# Shaping a nanobody against uracil-DNA glycosylase

The target is the DNA repair enzyme uracil-DNA glycosylase from Actinomycetes, possibly a single domain of it: MGSETESLLKAWPVLREEVEQPYFAELMRFVREERATHGVYPPPNQMFAAFELTPYDKVKVVILGQDPYHQPGQAMGLSFSVPRGVKAPPSLSNIGKAMVADGVGQEPLPHGDLTQWAEQGVLLLNTALSVRQDQANSHAKEWKQFTDAAISRLDERDRPVVFVLWGQSAQKTLPLIHKQRDRVVDAPHPAARGPHQSDFRSRKTFSRVNALLEQHGEVPIDWALV

The starting binder is a 123-residue nanobody: QVQLQESGGGLVQAGGSLRLSCAASERPDVRWVVGWFRQAPGREREFLAQIYPRLGITYYAESVKDRTTISRDNAKNTVYLEMNNLNADDTGIYFCAARNVGISRKPGAYQYWGQGTQVTVSS

Predicted starting complex, target first:
């Protein structure tokens, strides 16, 4: 068991049975082989960063992304997030504009590092945790079983979880959400164009999440980036 | 139990630089965070910077971000703070501290503290 898996299980012990399945060993081997012959992002030490920063019992919100950014220096293991000093990609730039429209952001976006959200219980989860350089969705099939298991374990929890599902790809996870079905916040994808871009920016996603959290006695998220 | 020890303090000329080390007595929890604070005479402890040593993620107080770098050497269980262009207001005791991931960034959330190292900036 690699050091990444040990760190993951420390934060998410409920996934122990999942990582002990044969398919998970095959998945880890696949990623290792991909890293040996290609650029693969994020770096190995950040592949499970979303889980490490937001332990299972501390998750209050899930923001679901598709796969990591596939250019060097962008992906940091948190959906939509880029390191400080890195230019915000279009999706993240639009997220910043939606935050301003929702009264919780600043223009310009001060940076794209979303670690502050993760520390407050926002699981910034991509459905694929690795990607080959320049090849979006290249590892999507391999990660599906694992990330579906993580989503299902959150859905089964007695303590409420709010699921933010931006765009059609994220909304394909709806069949996994049963117990938490009344706590889904959906909107168009942040990279959407035309009328869907305006719709995304005006949906008040961040205020809607906080209203659901307060309804269930949870401390709201301070969305401001500093 | 984690014990933290700062080193690298002392007298520095105005306009100069400092490089402080924070050595941990044992391998940190894979999910731990290390921060640097300072305390000027008669003032409260001020946050400067933090790093997630495993993840390499950093955060800096706005007041010092342009001249400060936090880094780590995981093989040595050590975190470093470098600060450039020092002035008299930088004089004080510098502390490293540690907390677990998932705890607030507030100073009261840090569980382990070093004893501090004095930095004095001469005019």

Residues are numbered sequentially along each chain, without an antibody scheme. Nothing here is measured; all structures and outcomes are predicted.

The site spans helices and loops, mixing nonpolar target residues (A49, L53, M76) with charged ones (K10, E52, R84, E119). The binder's CDR2 makes most of the starting contacts, through Y52, R54, L55, I57 and Y59. In CDR1, D29 pairs with target K10, and in CDR3, R99 and R105 pair with target E119. Each design is built from, and compared with, the best so far, called the current lead.

1. With I57Y installed, the nanobody is predicted to be a superior binder. Binder I57 rests on target M76 and T115; Y57 lies against Q46 and M76 and hydrogen bonds to the M76 backbone. A ring with a polar tip probably suits this partly polar patch. Elsewhere, binder R31 and I103 gain packing, while R54 loses its salt bridge to target E52. I57Y is carried forward.

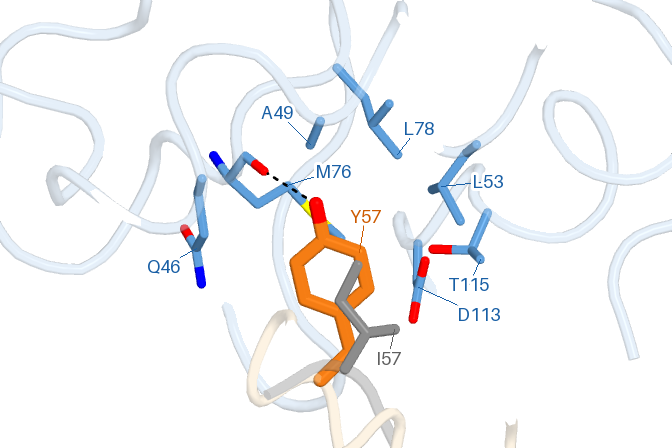
I57Y, with the old side chain gray, the new one orange, and target residues including Q46, M76 and T115 blue. Only one of the repeated predictions is pictured each time, with dashes for its possible hydrogen bonds; some don't hold up in repeat predictions, and the text doesn't count them.

2. As far as predicted binding goes, D29P+Y59F is strongly detrimental. In the current lead, D29 has no steady partner and Y59 leans on target R84. The mutant cannot be placed on the target with confidence. Proline may distort CDR1, or the tyrosine hydroxyl may matter; this design cannot separate the two.

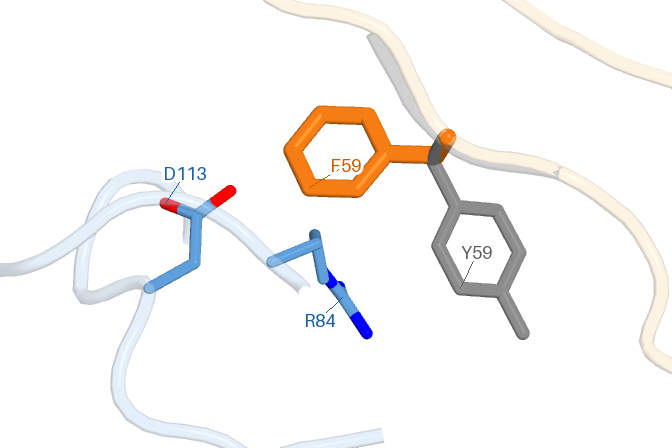
Y59F laid onto the earlier pose, near target R84 and D113.

3. Carrying Y57T, the binder is expected to bind much less readily. The ring that covers target Q46 and M76 is removed, and no reliable binding mode emerges. Threonine has a hydroxyl too, but is probably too short to reach the M76 backbone.

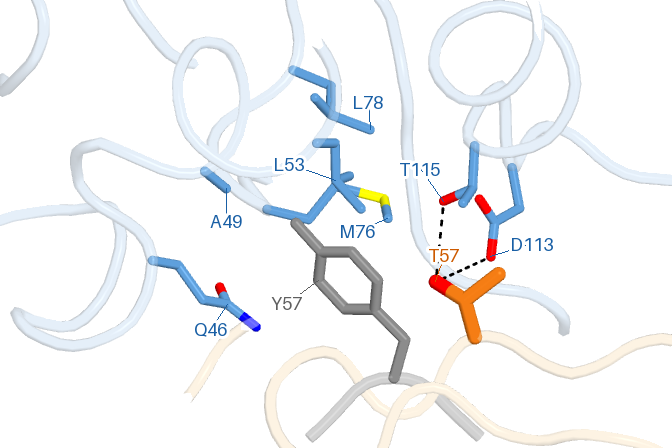
Y57T among target residues including Q46, M76 and L78.

4. With R54Q+Y57L in place, the prediction is a far inferior binder. Its position on the target is uncertain. Binder R54 holds target N45 through its backbone, which glutamine could also do, whereas leucine cannot supply the side-chain hydrogen bond of Y57. That casts suspicion on Y57L, although neither mutation is isolated.

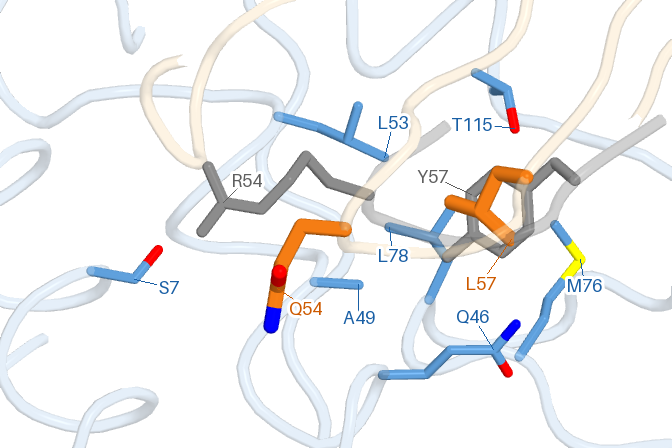
R54Q+Y57L with target residues including S7, Q46 and M76.

5. For binding the target, Y52L+I103T is computed to be very harmful. In the current lead, Y52 sits against target L53, T115 and E119 and hydrogen bonds to E119, while binder I103 touches target Q116 and E119. The mutant yields no trustworthy complex, perhaps because both mutations weaken the hold around E119.

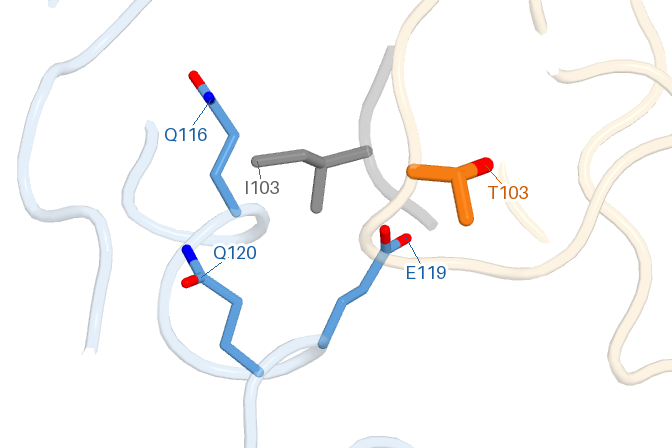
I103T laid onto the earlier pose, beside target Q116, E119 and Q120.

6. Given L55I, the nanobody is predicted to bind far less readily. Binder L55 nestles against target A49 and L53, and its backbone hydrogen bonds to target N45 and Q46. With isoleucine, no convincing placement is found. The two side chains are equal in size, so shape is the likely issue: branching next to the backbone may disturb this close fit.

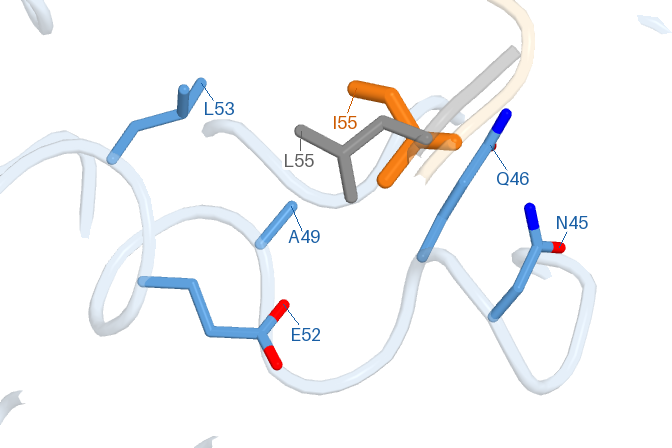
L55I laid onto the earlier pose, with target N45, Q46, A49 and L53.

7. With G102W+R105K installed, the model gives a better binder. Binder G102 only grazes target E119; W102 spreads over L53, P55, K58 and E119 and hydrogen bonds to the L53 backbone. Binder R105 bonds to the backbone of target V226 but sits near the like charge of R84, whereas K105 has no steady contact. Binder R54 also regains its salt bridge to target E52 and bonds to S7. Added burial and reduced repulsion may both contribute, and both mutations are carried forward.

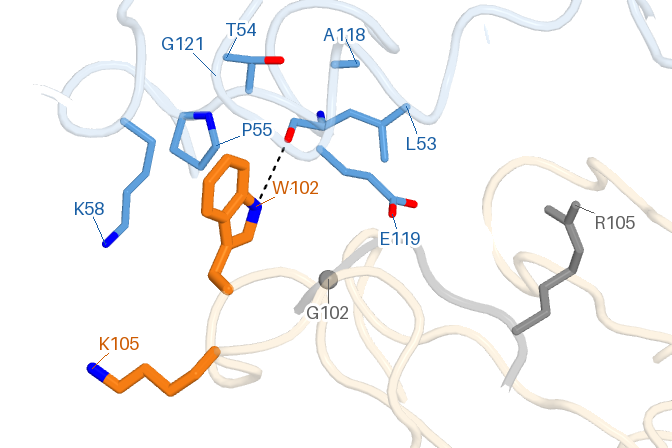
G102W+R105K, with the old binder laid onto the new pose, near target L53, P55, K58 and E119.

8. As far as binding the target goes, Y59F is predicted to be neutral. Either ring lies against target R84, so the hydroxyl appears dispensable. This points toward D29P as the trouble in design 2, though that design has a different parent. The current lead keeps Y59.

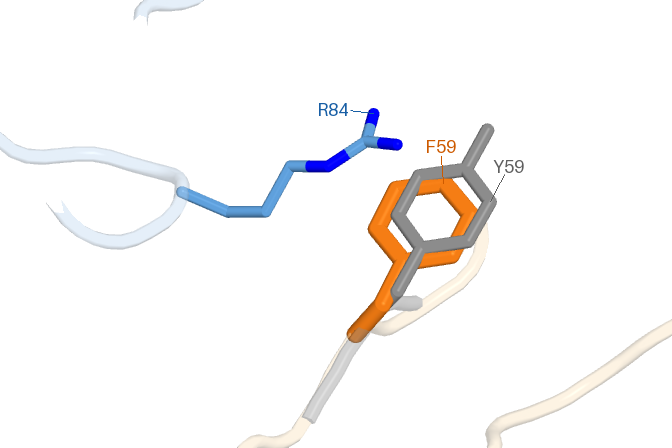
Y59F beside target R84.

9. Bearing D29L+Y59G, the binder is expected to engage the target much less readily. In the current lead, D29 again forms a salt bridge with target K10, and Y59 covers target R84. The mutations remove both the charge and the ring, and no dependable complex results. Either loss could be responsible.

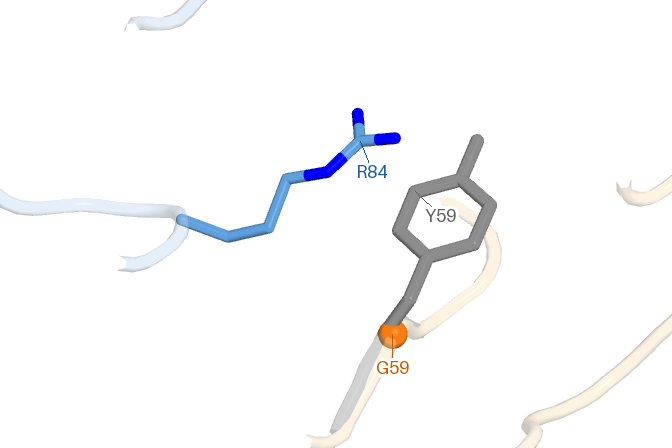
Y59G laid onto the earlier pose, next to target R84.

10. With Y59S installed, the nanobody is modelled as a far poorer binder. It finds no clear seat on the target. Serine keeps a hydroxyl but lacks the ring that meets target R84. Since phenylalanine is tolerated, the aromatic face probably matters, as is common against the flat, charged end of arginine.

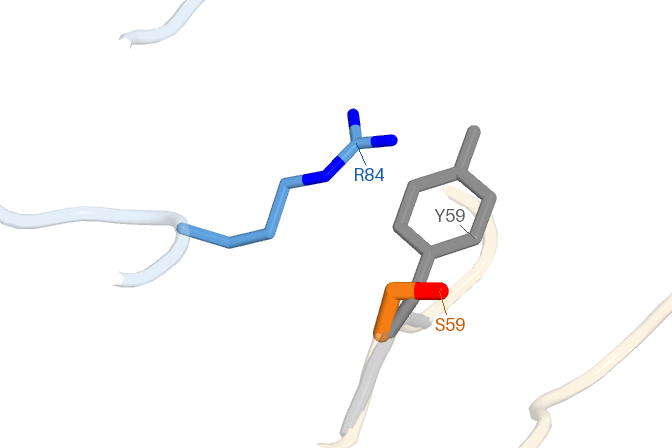
Y59S laid onto the earlier pose, with target R84.

11. In terms of predicted binding, Y57A is highly detrimental. Binder Y57 contacts target Q46, M76 and T115 and bonds to the M76 backbone. A methyl group presumably cannot span that patch, and, as with threonine, the binding mode becomes uncertain.

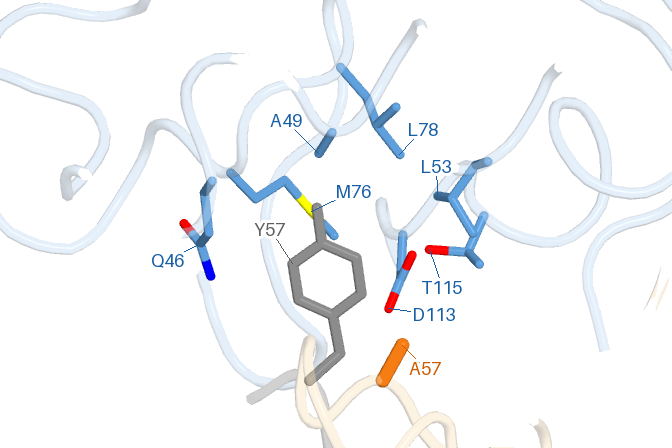
Y57A with target residues including Q46, M76 and T115.

12. After L55I+Y59E, the nanobody is computed to bind far less readily. The mutations alter the packing partners of target A49 and L53 and of target R84, and no reliable placement remains. L55I is already damaging alone in design 6, so we cannot judge glutamate at 59, except that its possible attraction to R84 brings no rescue.

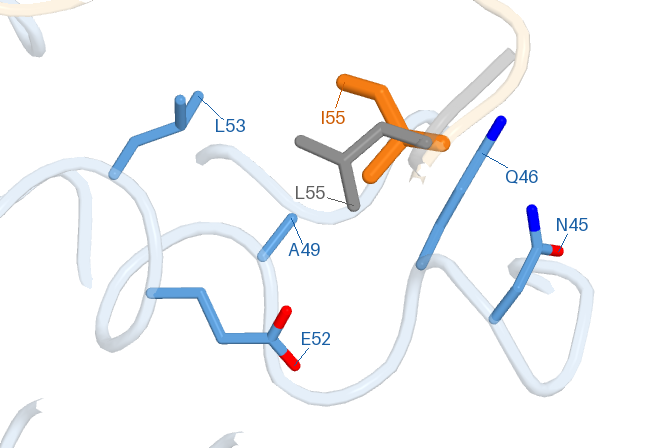
L55I laid onto the earlier pose, among target N45, Q46, A49, E52 and L53.

13. With Y52R in place, we expect a much inferior binder. Binder Y52 touches target L53 and hydrogen bonds to E119. R52 forms a salt bridge with E119 but gives up the ring's packing, and binder R99 loses its own bridge to E119. Although binder V30 gains contact with target L53, the mutation seems mainly to swap one charge pair for another at the cost of a well-fitted ring.

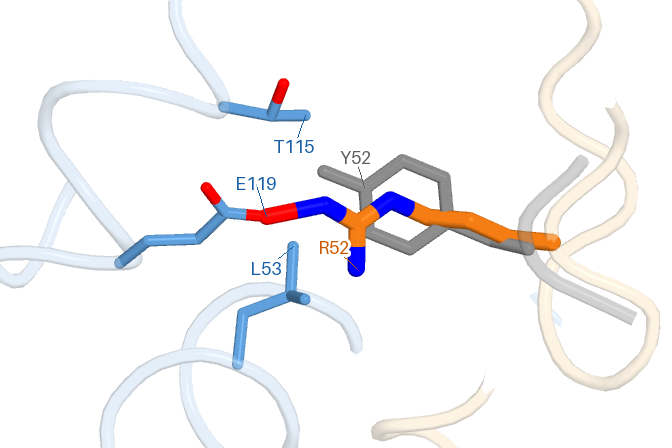
Y52R with target L53, T115 and E119.

14. As far as modelled binding goes, V30R is severely detrimental. Binder V30 simply rests on target E52; R30 forms salt bridges with E4 and E52 and bonds to the N45 backbone. However, the binder shifts, and its R54 loses its links to target S7 and E52. The arginines may be competing for one patch. Always weigh new contacts against those they displace.

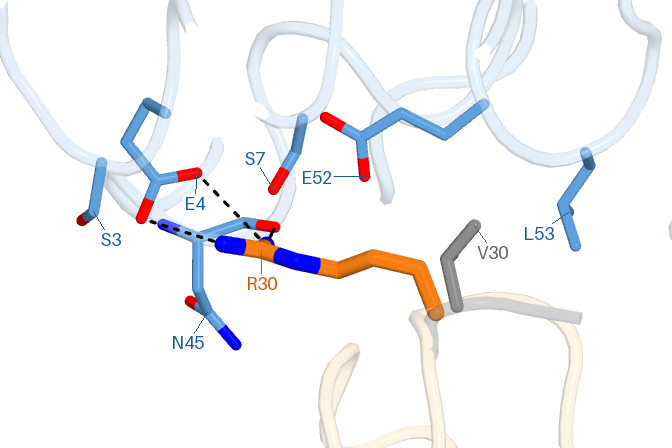
V30R near target E4, S7, N45 and E52.

15. Carrying R54K+N100D, the binder is predicted to bind more readily. Like R54, K54 pairs with target E52 and bonds through its backbone to N45. It drops the bond to target S7 but adds a salt bridge to E4 and a hydrogen bond to the N45 backbone. Binder Y52 also gains a bond to target T115, and binder P107 meets target Q120. Binder position 100 has no steady contact before or after, so lysine offers the more visible explanation, but an indirect effect of D100 remains possible. Both mutations are carried forward.

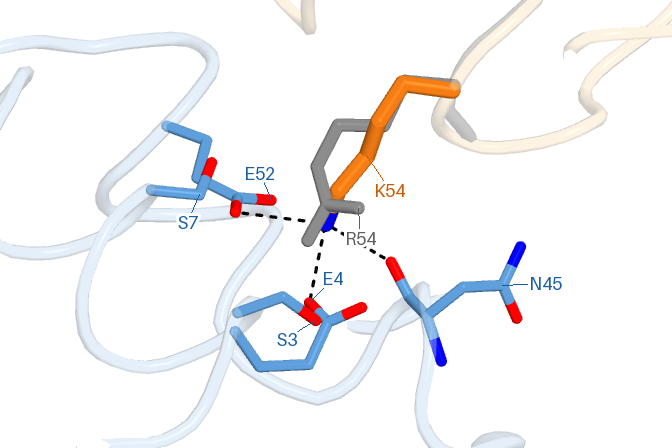
R54K near target E4, S7, N45 and E52.

16. With Y57N+R99N installed, the nanobody is predicted to be a far weaker binder. The mutations remove the ring lying on target Q46, M76 and T115 and the charge paired with target E119, and the complex cannot be modelled with confidence. This agrees with the other replacements of Y57, leaving the share of R99N unknown.

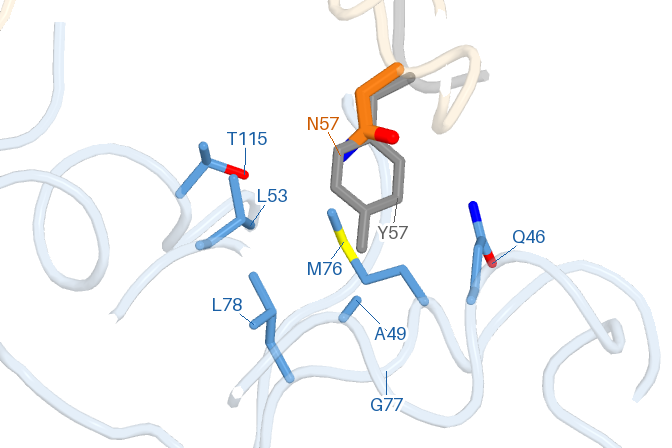
Y57N among target residues including Q46, M76 and T115.

The best overall is design 15, which carries I57Y+G102W+R105K+R54K+N100D. It is predicted to bind far better than the starting nanobody, and its interface is modelled with confidence.

Its sequence is: QVQLQESGGGLVQAGGSLRLSCAASERPDVRWVVGWFRQAPGREREFLAQIYPKLGYTYYAESVKDRTTISRDNAKNTVYLEMNNLNADDTGIYFCAARDVWISKKPGAYQYWGQGTQVTVSS

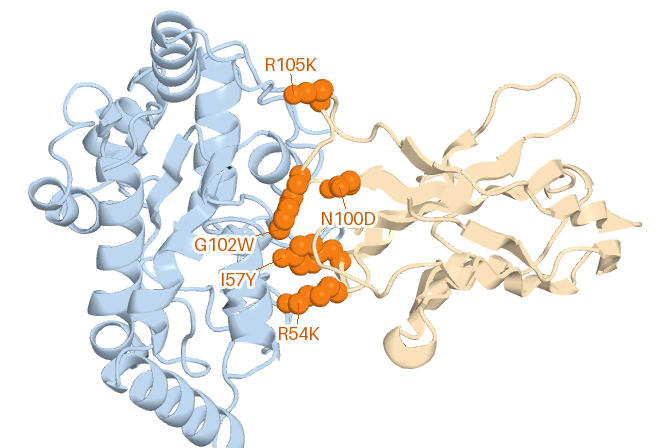
The final complex, with the target pale blue, the binder pale orange, and side chains that differ from the start as orange spheres.

What does this target want from a binder? The predictions favor a closely fitted, aromatic CDR2. Binder position 57 prefers tyrosine, which covers target Q46, M76 and T115 and bonds to the M76 backbone. Tyrosine also suits binder position 52, against target L53, T115 and E119. Binder position 55 prefers leucine, over target A49 and L53, and position 59 takes tyrosine or phenylalanine against target R84.

Around this core, the best model has binder K54 facing target E4 and E52, and binder R99 paired with target E119. Binder W102 adds a broad ring, which in the final complex lies on target K10, A11 and P55 and bonds to the E52 backbone. Its partners differ from those in design 7, so its exact seat is less certain, and both K54 and W102 are supported only alongside their companion mutations.

The predictions disfavor smaller side chains at binder position 57, loss of the ring at 59, and isoleucine at 55. They also disfavor arginine at 30 or 52, where new salt bridges displace ones the binder already makes.